The target is the antitoxin VbhA domain-containing protein of Corynebacterium auriscanis: MLTDREVYRWLDGRIPASVDRTSALNDLDADEDEEAVMSLVAEAFEEGELSLEIVETLKREYPESGYPLESIEWYERQIIENSFEK

The starting nanobody, numbered sequentially along its chain, is: EVQLVESGGGLVQPGGSLRLSCAASGRTSNIIIMGWYRQAPGKGRELVAGIVPVLNSAGYADSVKGRFTISRDNAKNTLYLQMNSLRPEDTAVYYCAFAQGEDDYNVRDSEVYWGQGTLVTVSS

Modelled complex:
């Protein structure tokens, strides 16, 4: 089980540098590591860079009901819907 | 490419059950997402249930949670929707859809295939 900071670093390595990290870095500066992860997820999703591989890892690291799993599941549903609307 | 044929629709009374099937043929590998959609008269098409095989996960629209179950057989050639406790508002044409890629993960480059639909009518 990774720490929130370790999840952030893993995620950061999986998405392009072009995805805006401003909000996530502000969260890290405030020691809000879980929020930093979720801020980066939001930005990756907006740029079409949130993959099912990333979703798989996030669900494994955040398995407990409630936030952030509920948000991760919401992103999964959006990916599914977007894939069928091509 | 995969080809999809739905079956199992019909007329059923409220509270009843139906099981929809979606038979897949052609190339059946690398199916990234499998889903059931429905479209009621005069309404937009909505996602009812979906499976992402590599995540071993199934998701449901809030309106059908606890009543509908999406599943597939071990051969992965047939997708099912078990519909229990049916209500008049479940009346719709039900479609299956598969997103098929070159691998099991990359939806961006996948192609989407649709069946022709099967009608479900829930009425007294």

All structures here are computed models of the complex, and the binding outcomes are predictions drawn from them rather than measurements.

The first mutant, L55M in CDR2, ranks lower than the starting design, which remains the baseline. The binder's Leu55 rests against target Glu56 and Glu76. With the longer, more flexible methionine, the nanobody cannot be placed reliably on the target, so there are no new contacts to explain the loss.

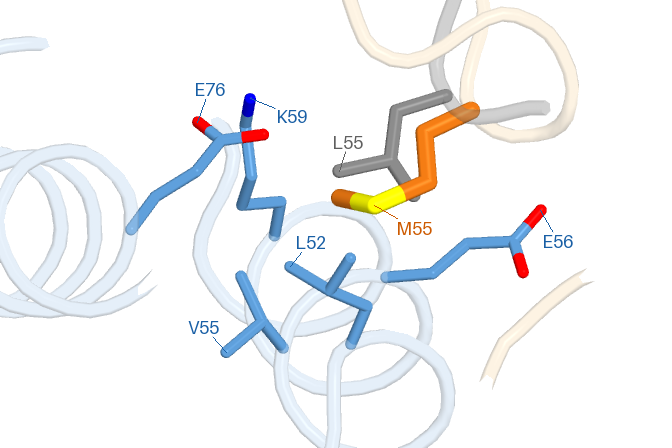
L55M is shown with target Leu52, Val55, Glu56, Lys59 and Glu76, with the old side chain in gray, the new one in orange and target residues in blue. Only one of the repeated predictions is pictured each time, with dashes for its possible hydrogen bonds; the description keeps to bonds found in a majority of the models.

G50S, also in CDR2, makes the modelled interaction much stronger. Gly50 has no steady contact with the target, whereas serine sits against target Ile80. The binder's framework also gains hydrogen bonds, from Tyr37 to target Glu85 and from the Leu47 backbone to target Arg77, although binder Val52 leaves target Leu52. A small side chain probably fills a gap and helps seat the framework along this helix. Ser50 joins the baseline.

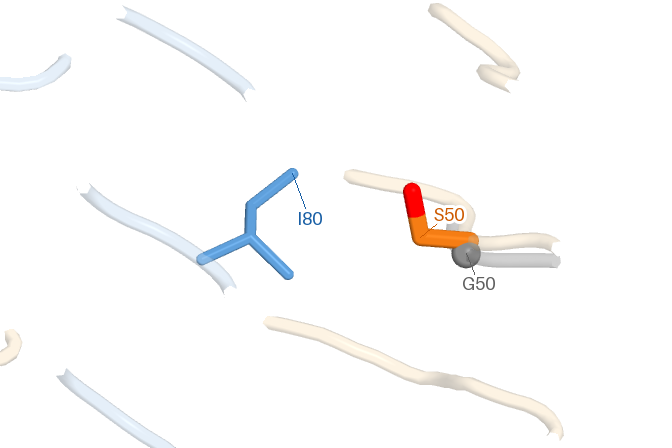
G50S is shown beside target Ile80.

With I32P in CDR1, the design comes out behind in the prediction. Ile32 only grazes target Leu52, and proline makes no lasting contact. Binder Val52 shifts from target Ile80 to Leu52, and binder Tyr37 and Tyr105 lose their hydrogen bonds to target Glu85 and Glu56. Proline's constrained backbone may disturb how the neighboring loops sit.

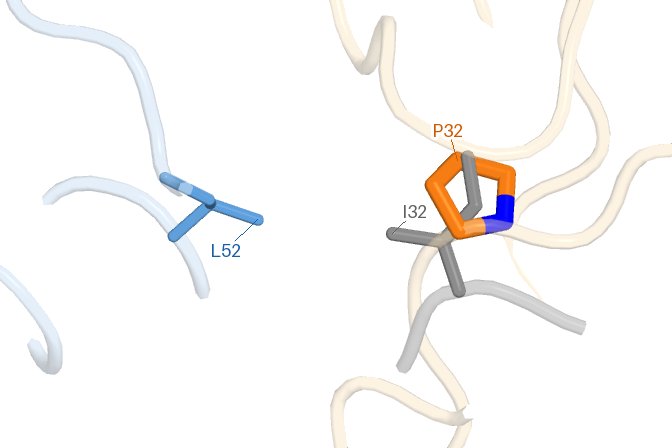
I32P is shown near target Leu52.

The CDR2 mutant V52A+L55F is expected to be a much weaker binder. Alanine loses valine's contact with target Ile80, while phenylalanine spreads across target Leu52, Glu53 and Glu56. Binder Ser57 switches its hydrogen bond from target Glu76 to Glu56, and binder Tyr105 loses its own bond to Glu56. Either the uncovering of Ile80 or the bulky ring could be responsible.

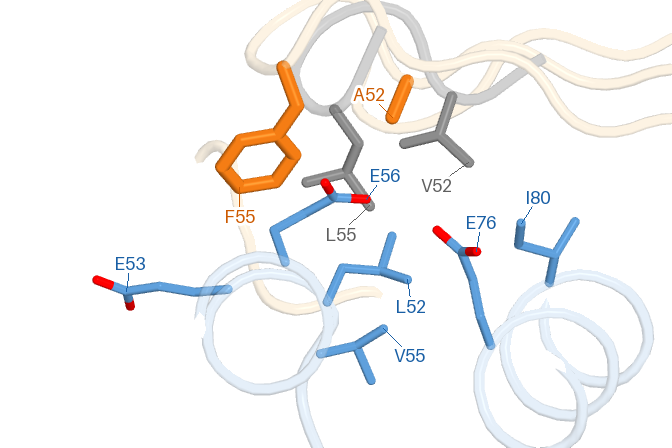
V52A+L55F is shown with target Leu52, Glu53, Val55, Glu56, Glu76 and Ile80.

L55M+V107T, spanning CDR2 and CDR3, ranks higher and becomes the baseline. Where Leu55 meets only target Glu56, methionine also reaches target Leu52 and Val55. Thr107 keeps valine's packing against target Ser83 and its backbone hydrogen bond to target Lys86, and its hydroxyl adds a hydrogen bond to Ser83. Since L55M alone ranks lower in the starting design, the gain may come from threonine, or methionine may fit better once Ser50 is present.

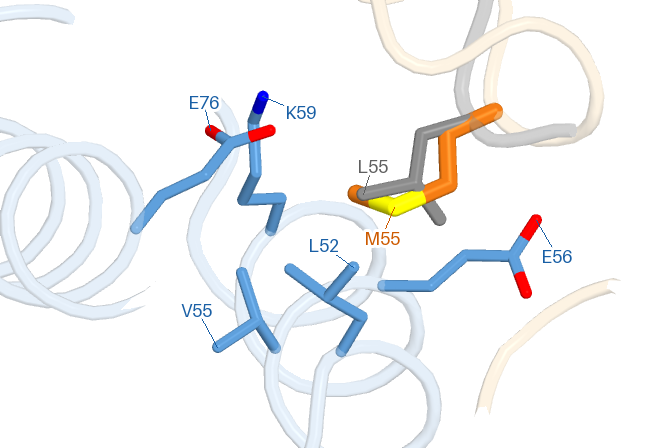
L55M is shown among target Leu52, Val55, Glu56, Lys59 and Glu76.

M55L+S110T, in the same loops, is expected to reduce affinity. Leucine retreats to target Glu56, giving up target Leu52 and Val55. Thr110 retains the backbone hydrogen bond to target Lys86 but loses the one made by serine's side chain, and binder Ser57 no longer bonds to target Lys59. Methionine's reach may be useful here, though the paired replacement prevents a firm conclusion.

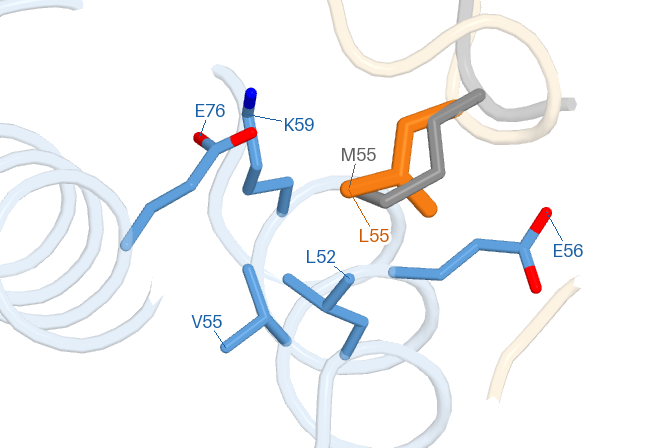
M55L is shown with target Leu52, Val55, Glu56, Lys59 and Glu76.

S50G+R108E falls far behind in the prediction. Removing the serine erases its contact with target Ile80, and the framework hydrogen bonds to target Arg77 and Glu85 disappear too. In CDR3, Arg108 forms a salt bridge with target Glu49 and a hydrogen bond to the backbone of target Gly48; glutamate makes neither and brings negative charge to an acidic surface. Both replacements plausibly hurt, but only position 50 has been tested alone.

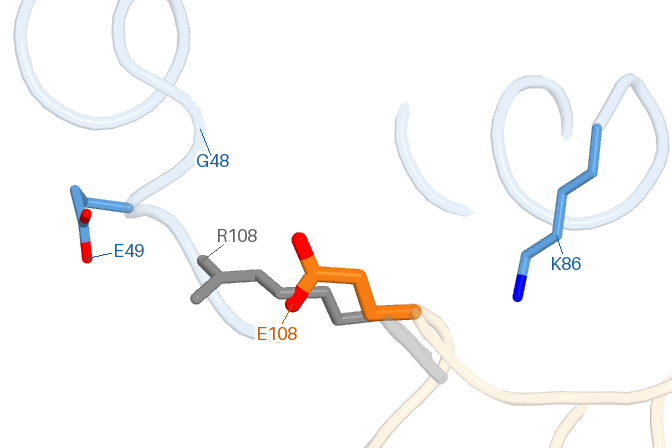
R108E is shown with target Gly48, Glu49 and Lys86.

P53V+A58T+D104P comes out ahead in the prediction, and all three replacements enter the baseline. None of these positions, the first two in CDR2 and the third in CDR3, has a steady target contact before or after. Elsewhere, binder Leu47 gains packing against target Ile80, while binder Thr107 loses its hydrogen bond to target Ser83. The contacts do not clearly explain the gain, which may reflect loop shape or the removal of a negative charge.

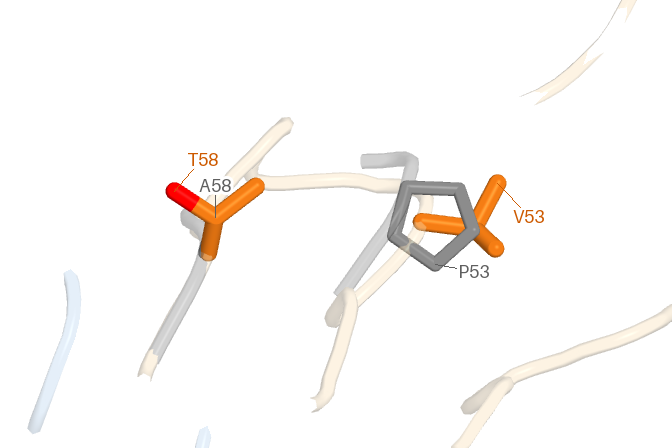
P53V+A58T is shown, with no target residue close enough to be drawn.

For S50G+M55F+Y105K, the modelled interaction gets much weaker. Glycine again gives up target Ile80, and the framework hydrogen bonds go with it, while Phe55 adds contact with target Glu53. In CDR3, Tyr105 lies across target Leu52, Glu53 and Glu56 and hydrogen-bonds to Glu56; lysine reaches only Glu53, forming a salt bridge. Even with another salt bridge, from binder Lys65 to target Glu73, charge pairing apparently fails to make up for the lost fit.

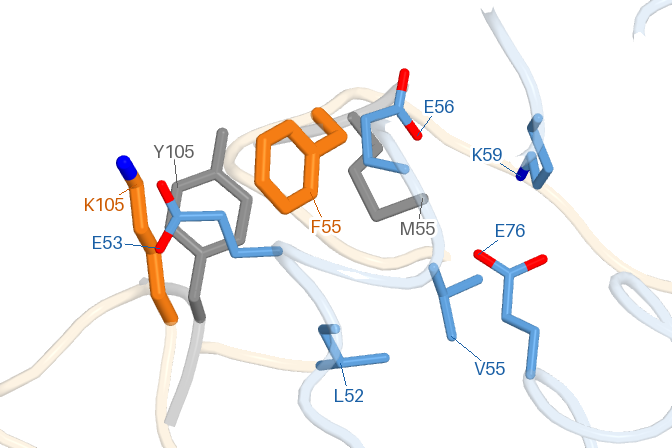
M55F+Y105K is shown with target Leu52, Glu53, Val55, Glu56, Lys59 and Glu76.

S57A in CDR2 ranks lower than the baseline. The serine hydroxyl hydrogen-bonds to target Lys59 and Glu76, linking two helical stretches, whereas alanine merely brushes them. Binder Met55 also slips off target Leu52. Because the replacement removes only the hydroxyl, it is good evidence that a small polar group suits this spot between opposite charges.

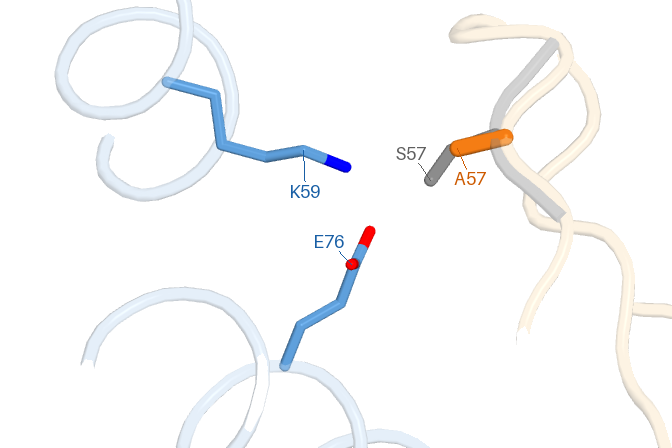
S57A is shown beside target Lys59 and Glu76.

The CDR2 mutant S50I+M55K+S57R is expected to reduce affinity sharply. In the baseline, these positions cover target Ile80, Leu52 and Glu56 and hydrogen-bond to target Lys59 and Glu76. The mutant yields no trustworthy arrangement of the complex, so its contacts cannot be read. Crowding where the serines sit is one possible cause, however attractive positive charges may look beside target glutamates.

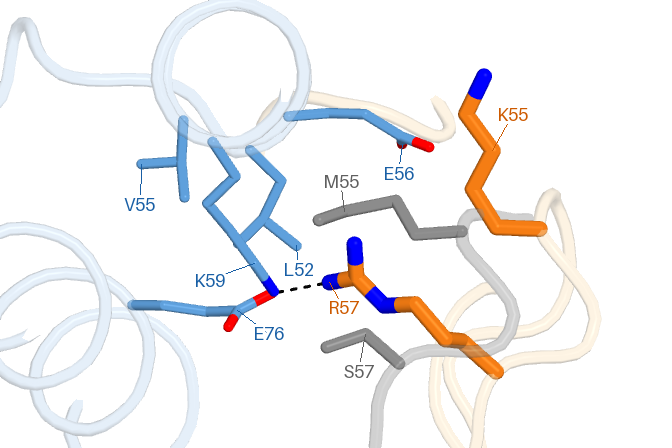
M55K+S57R is shown with target Leu52, Val55, Glu56, Lys59 and Glu76.

A99P, near the base of CDR3, ranks far lower. Ala99 makes only glancing contact with target Ser83 and Phe84, yet with proline the model finds no dependable binding position. Proline removes a backbone hydrogen-bond donor and restricts the chain, so it may distort the strand leading into the loop.

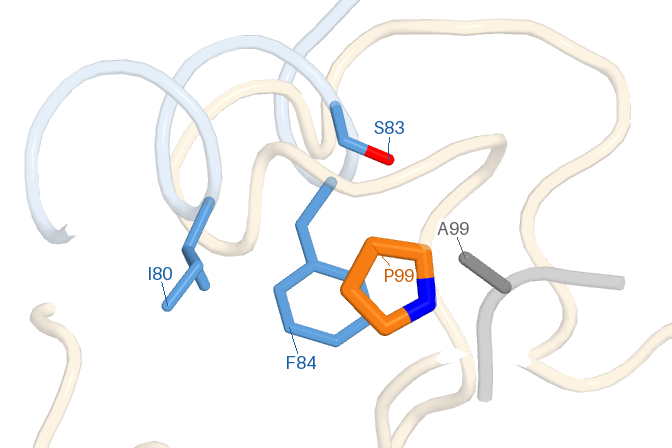
A99P is laid onto the earlier design's pose, with target Ile80, Ser83 and Phe84.

With I32G+Y105F, the nanobody is expected to be a far weaker binder. Phenylalanine still lies against target Leu52 and Glu53 but, lacking the hydroxyl, loses both the hydrogen bond and the packing at target Glu56. Glycine gives up a faint contact with target Leu52 and may loosen CDR1. Binder Tyr37 and Val52 also lose their hold on target Glu85 and Ile80, much as with I32P, so the missing hydroxyl may be only part of the cause.

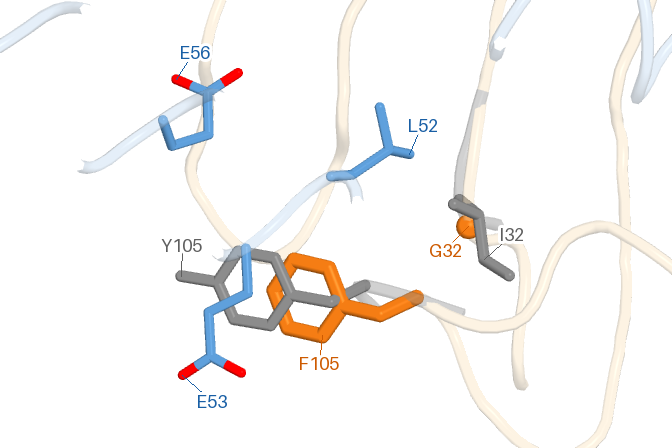
I32G+Y105F is shown with target Leu52, Glu53 and Glu56.

I33F+G35N+S110H, in CDR1 and CDR3, greatly weakens the modelled interaction. Phe33 adds target Leu52 and Ser83 to isoleucine's contacts with Ile80 and Phe84, and Asn35 presses against Phe84, which glycine scarcely reaches. His110 bonds to the backbone of target Ser83 in place of serine's bond to that residue. Meanwhile, binder Tyr37 loses target Glu85 and binder Leu47 loses target Ile80. The larger side chains may gain local contact by pushing the helix off the framework.

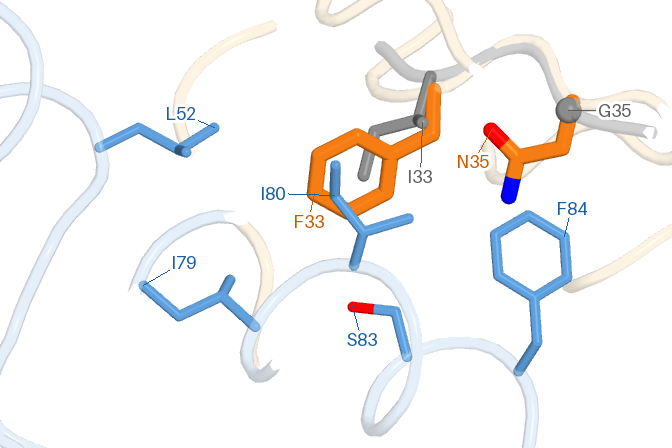
I33F+G35N is shown with target Leu52, Ile79, Ile80, Ser83 and Phe84.

The prediction puts M55L+Y105L far behind the baseline. Leu55 keeps only target Glu56 and Leu105 only target Glu53, so neither covers target Leu52. The tyrosine's hydrogen bond to Glu56 is gone, as is the bond from binder Ser57 to target Glu76. Leucine probably cannot match tyrosine's broad ring and polar tip, although the effects of the two replacements are not separated.

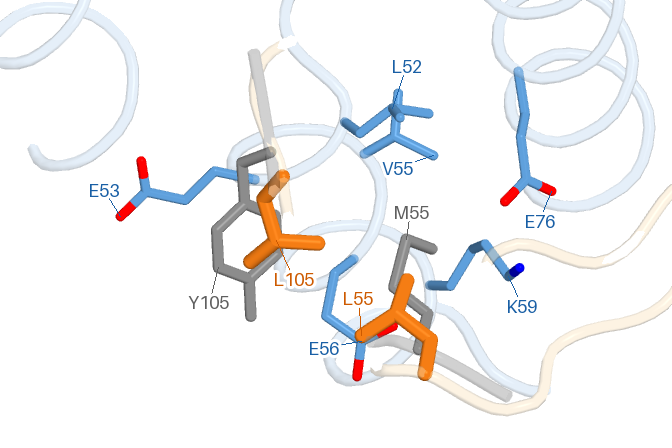
M55L+Y105L is shown with target Leu52, Glu53, Val55, Glu56, Lys59 and Glu76.

S29D+M55F+D103N, with a replacement in each CDR, ranks lower. Binder positions 29 and 103 make no steady target contact in either form. Phe55 stays on target Glu56 but trades target Leu52 for Glu53. Around it, binder Val52 leaves target Ile80, binder Tyr105 leaves target Leu52, and binder Ser57 loses its bond to target Glu76. The rigid ring may displace its neighbors, though indirect effects of the other replacements remain possible.

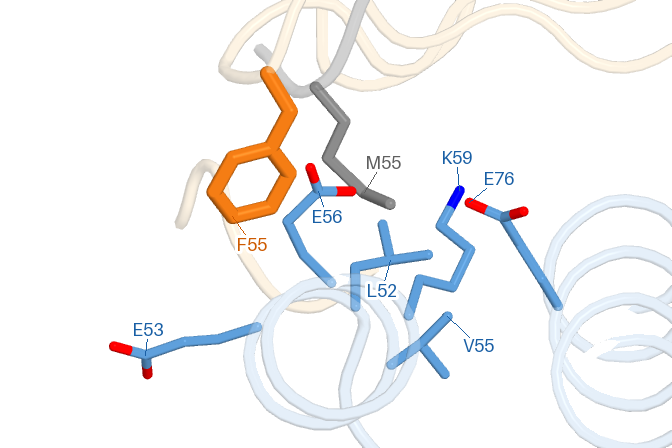
M55F is shown with target Leu52, Glu53, Val55, Glu56, Lys59 and Glu76.

The best design overall carries G50S+P53V+L55M+A58T+D104P+V107T. It ranks far higher than the starting nanobody, and its interface is predicted with confidence.

Its sequence is: EVQLVESGGGLVQPGGSLRLSCAASGRTSNIIIMGWYRQAPGKGRELVASIVVVMNSTGYADSVKGRFTISRDNAKNTLYLQMNSLRPEDTAVYYCAFAQGEDPYNTRDSEVYWGQGTLVTVSS

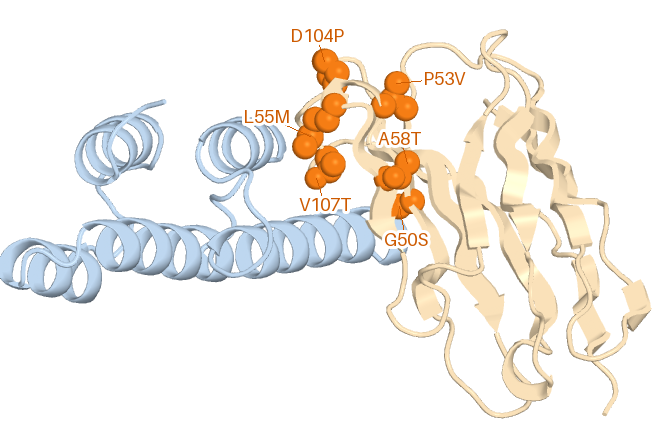
The whole final complex is shown with the target in pale blue, the binder in pale orange and the side chains that differ from the start as orange spheres.

The predictions favor a binder that covers the target's hydrophobic Leu52, Ile80 and Phe84 and places hydrogen bonds around them. Target Phe84 is held by binder Ile33, Tyr37, Ala97, Val112 and Trp114, and target Ile80 by binder Ile33, Leu47, Ser50 and Val52. The framework is thus part of the binding surface, and it also supplies hydrogen bonds to target Arg77 and Glu85.

The clearest preferences, each supported by a single replacement, are for serine over glycine at binder position 50 and serine over alanine at position 57. Evidence from combined replacements is less direct. It favors a tyrosine at 105 that covers target Leu52 and bonds to Glu56, a valine at 52 against target Ile80, and an arginine at 108 near target Gly48 and Glu49. Flexible Met55 is favored in the company of Ser50 and Thr107, though not alone, and the binder's small hydroxyl residues Thr107 and Ser110 appear to suit target Ser83. Binder Val53, Thr58 and Pro104 are supported only as a group.

The predictions disfavor proline at binder positions 32 and 99, even though those residues hardly meet the target. Every mutant with phenylalanine at 55 also falls behind, as do those that enlarge positions 33, 35 and 110 together or put large side chains at 50 and 57. Extra contacts or salt bridges are not enough in these models: the favored designs keep the framework seated on the target and preserve the hydrogen bonds of binder Ser57 and Tyr105.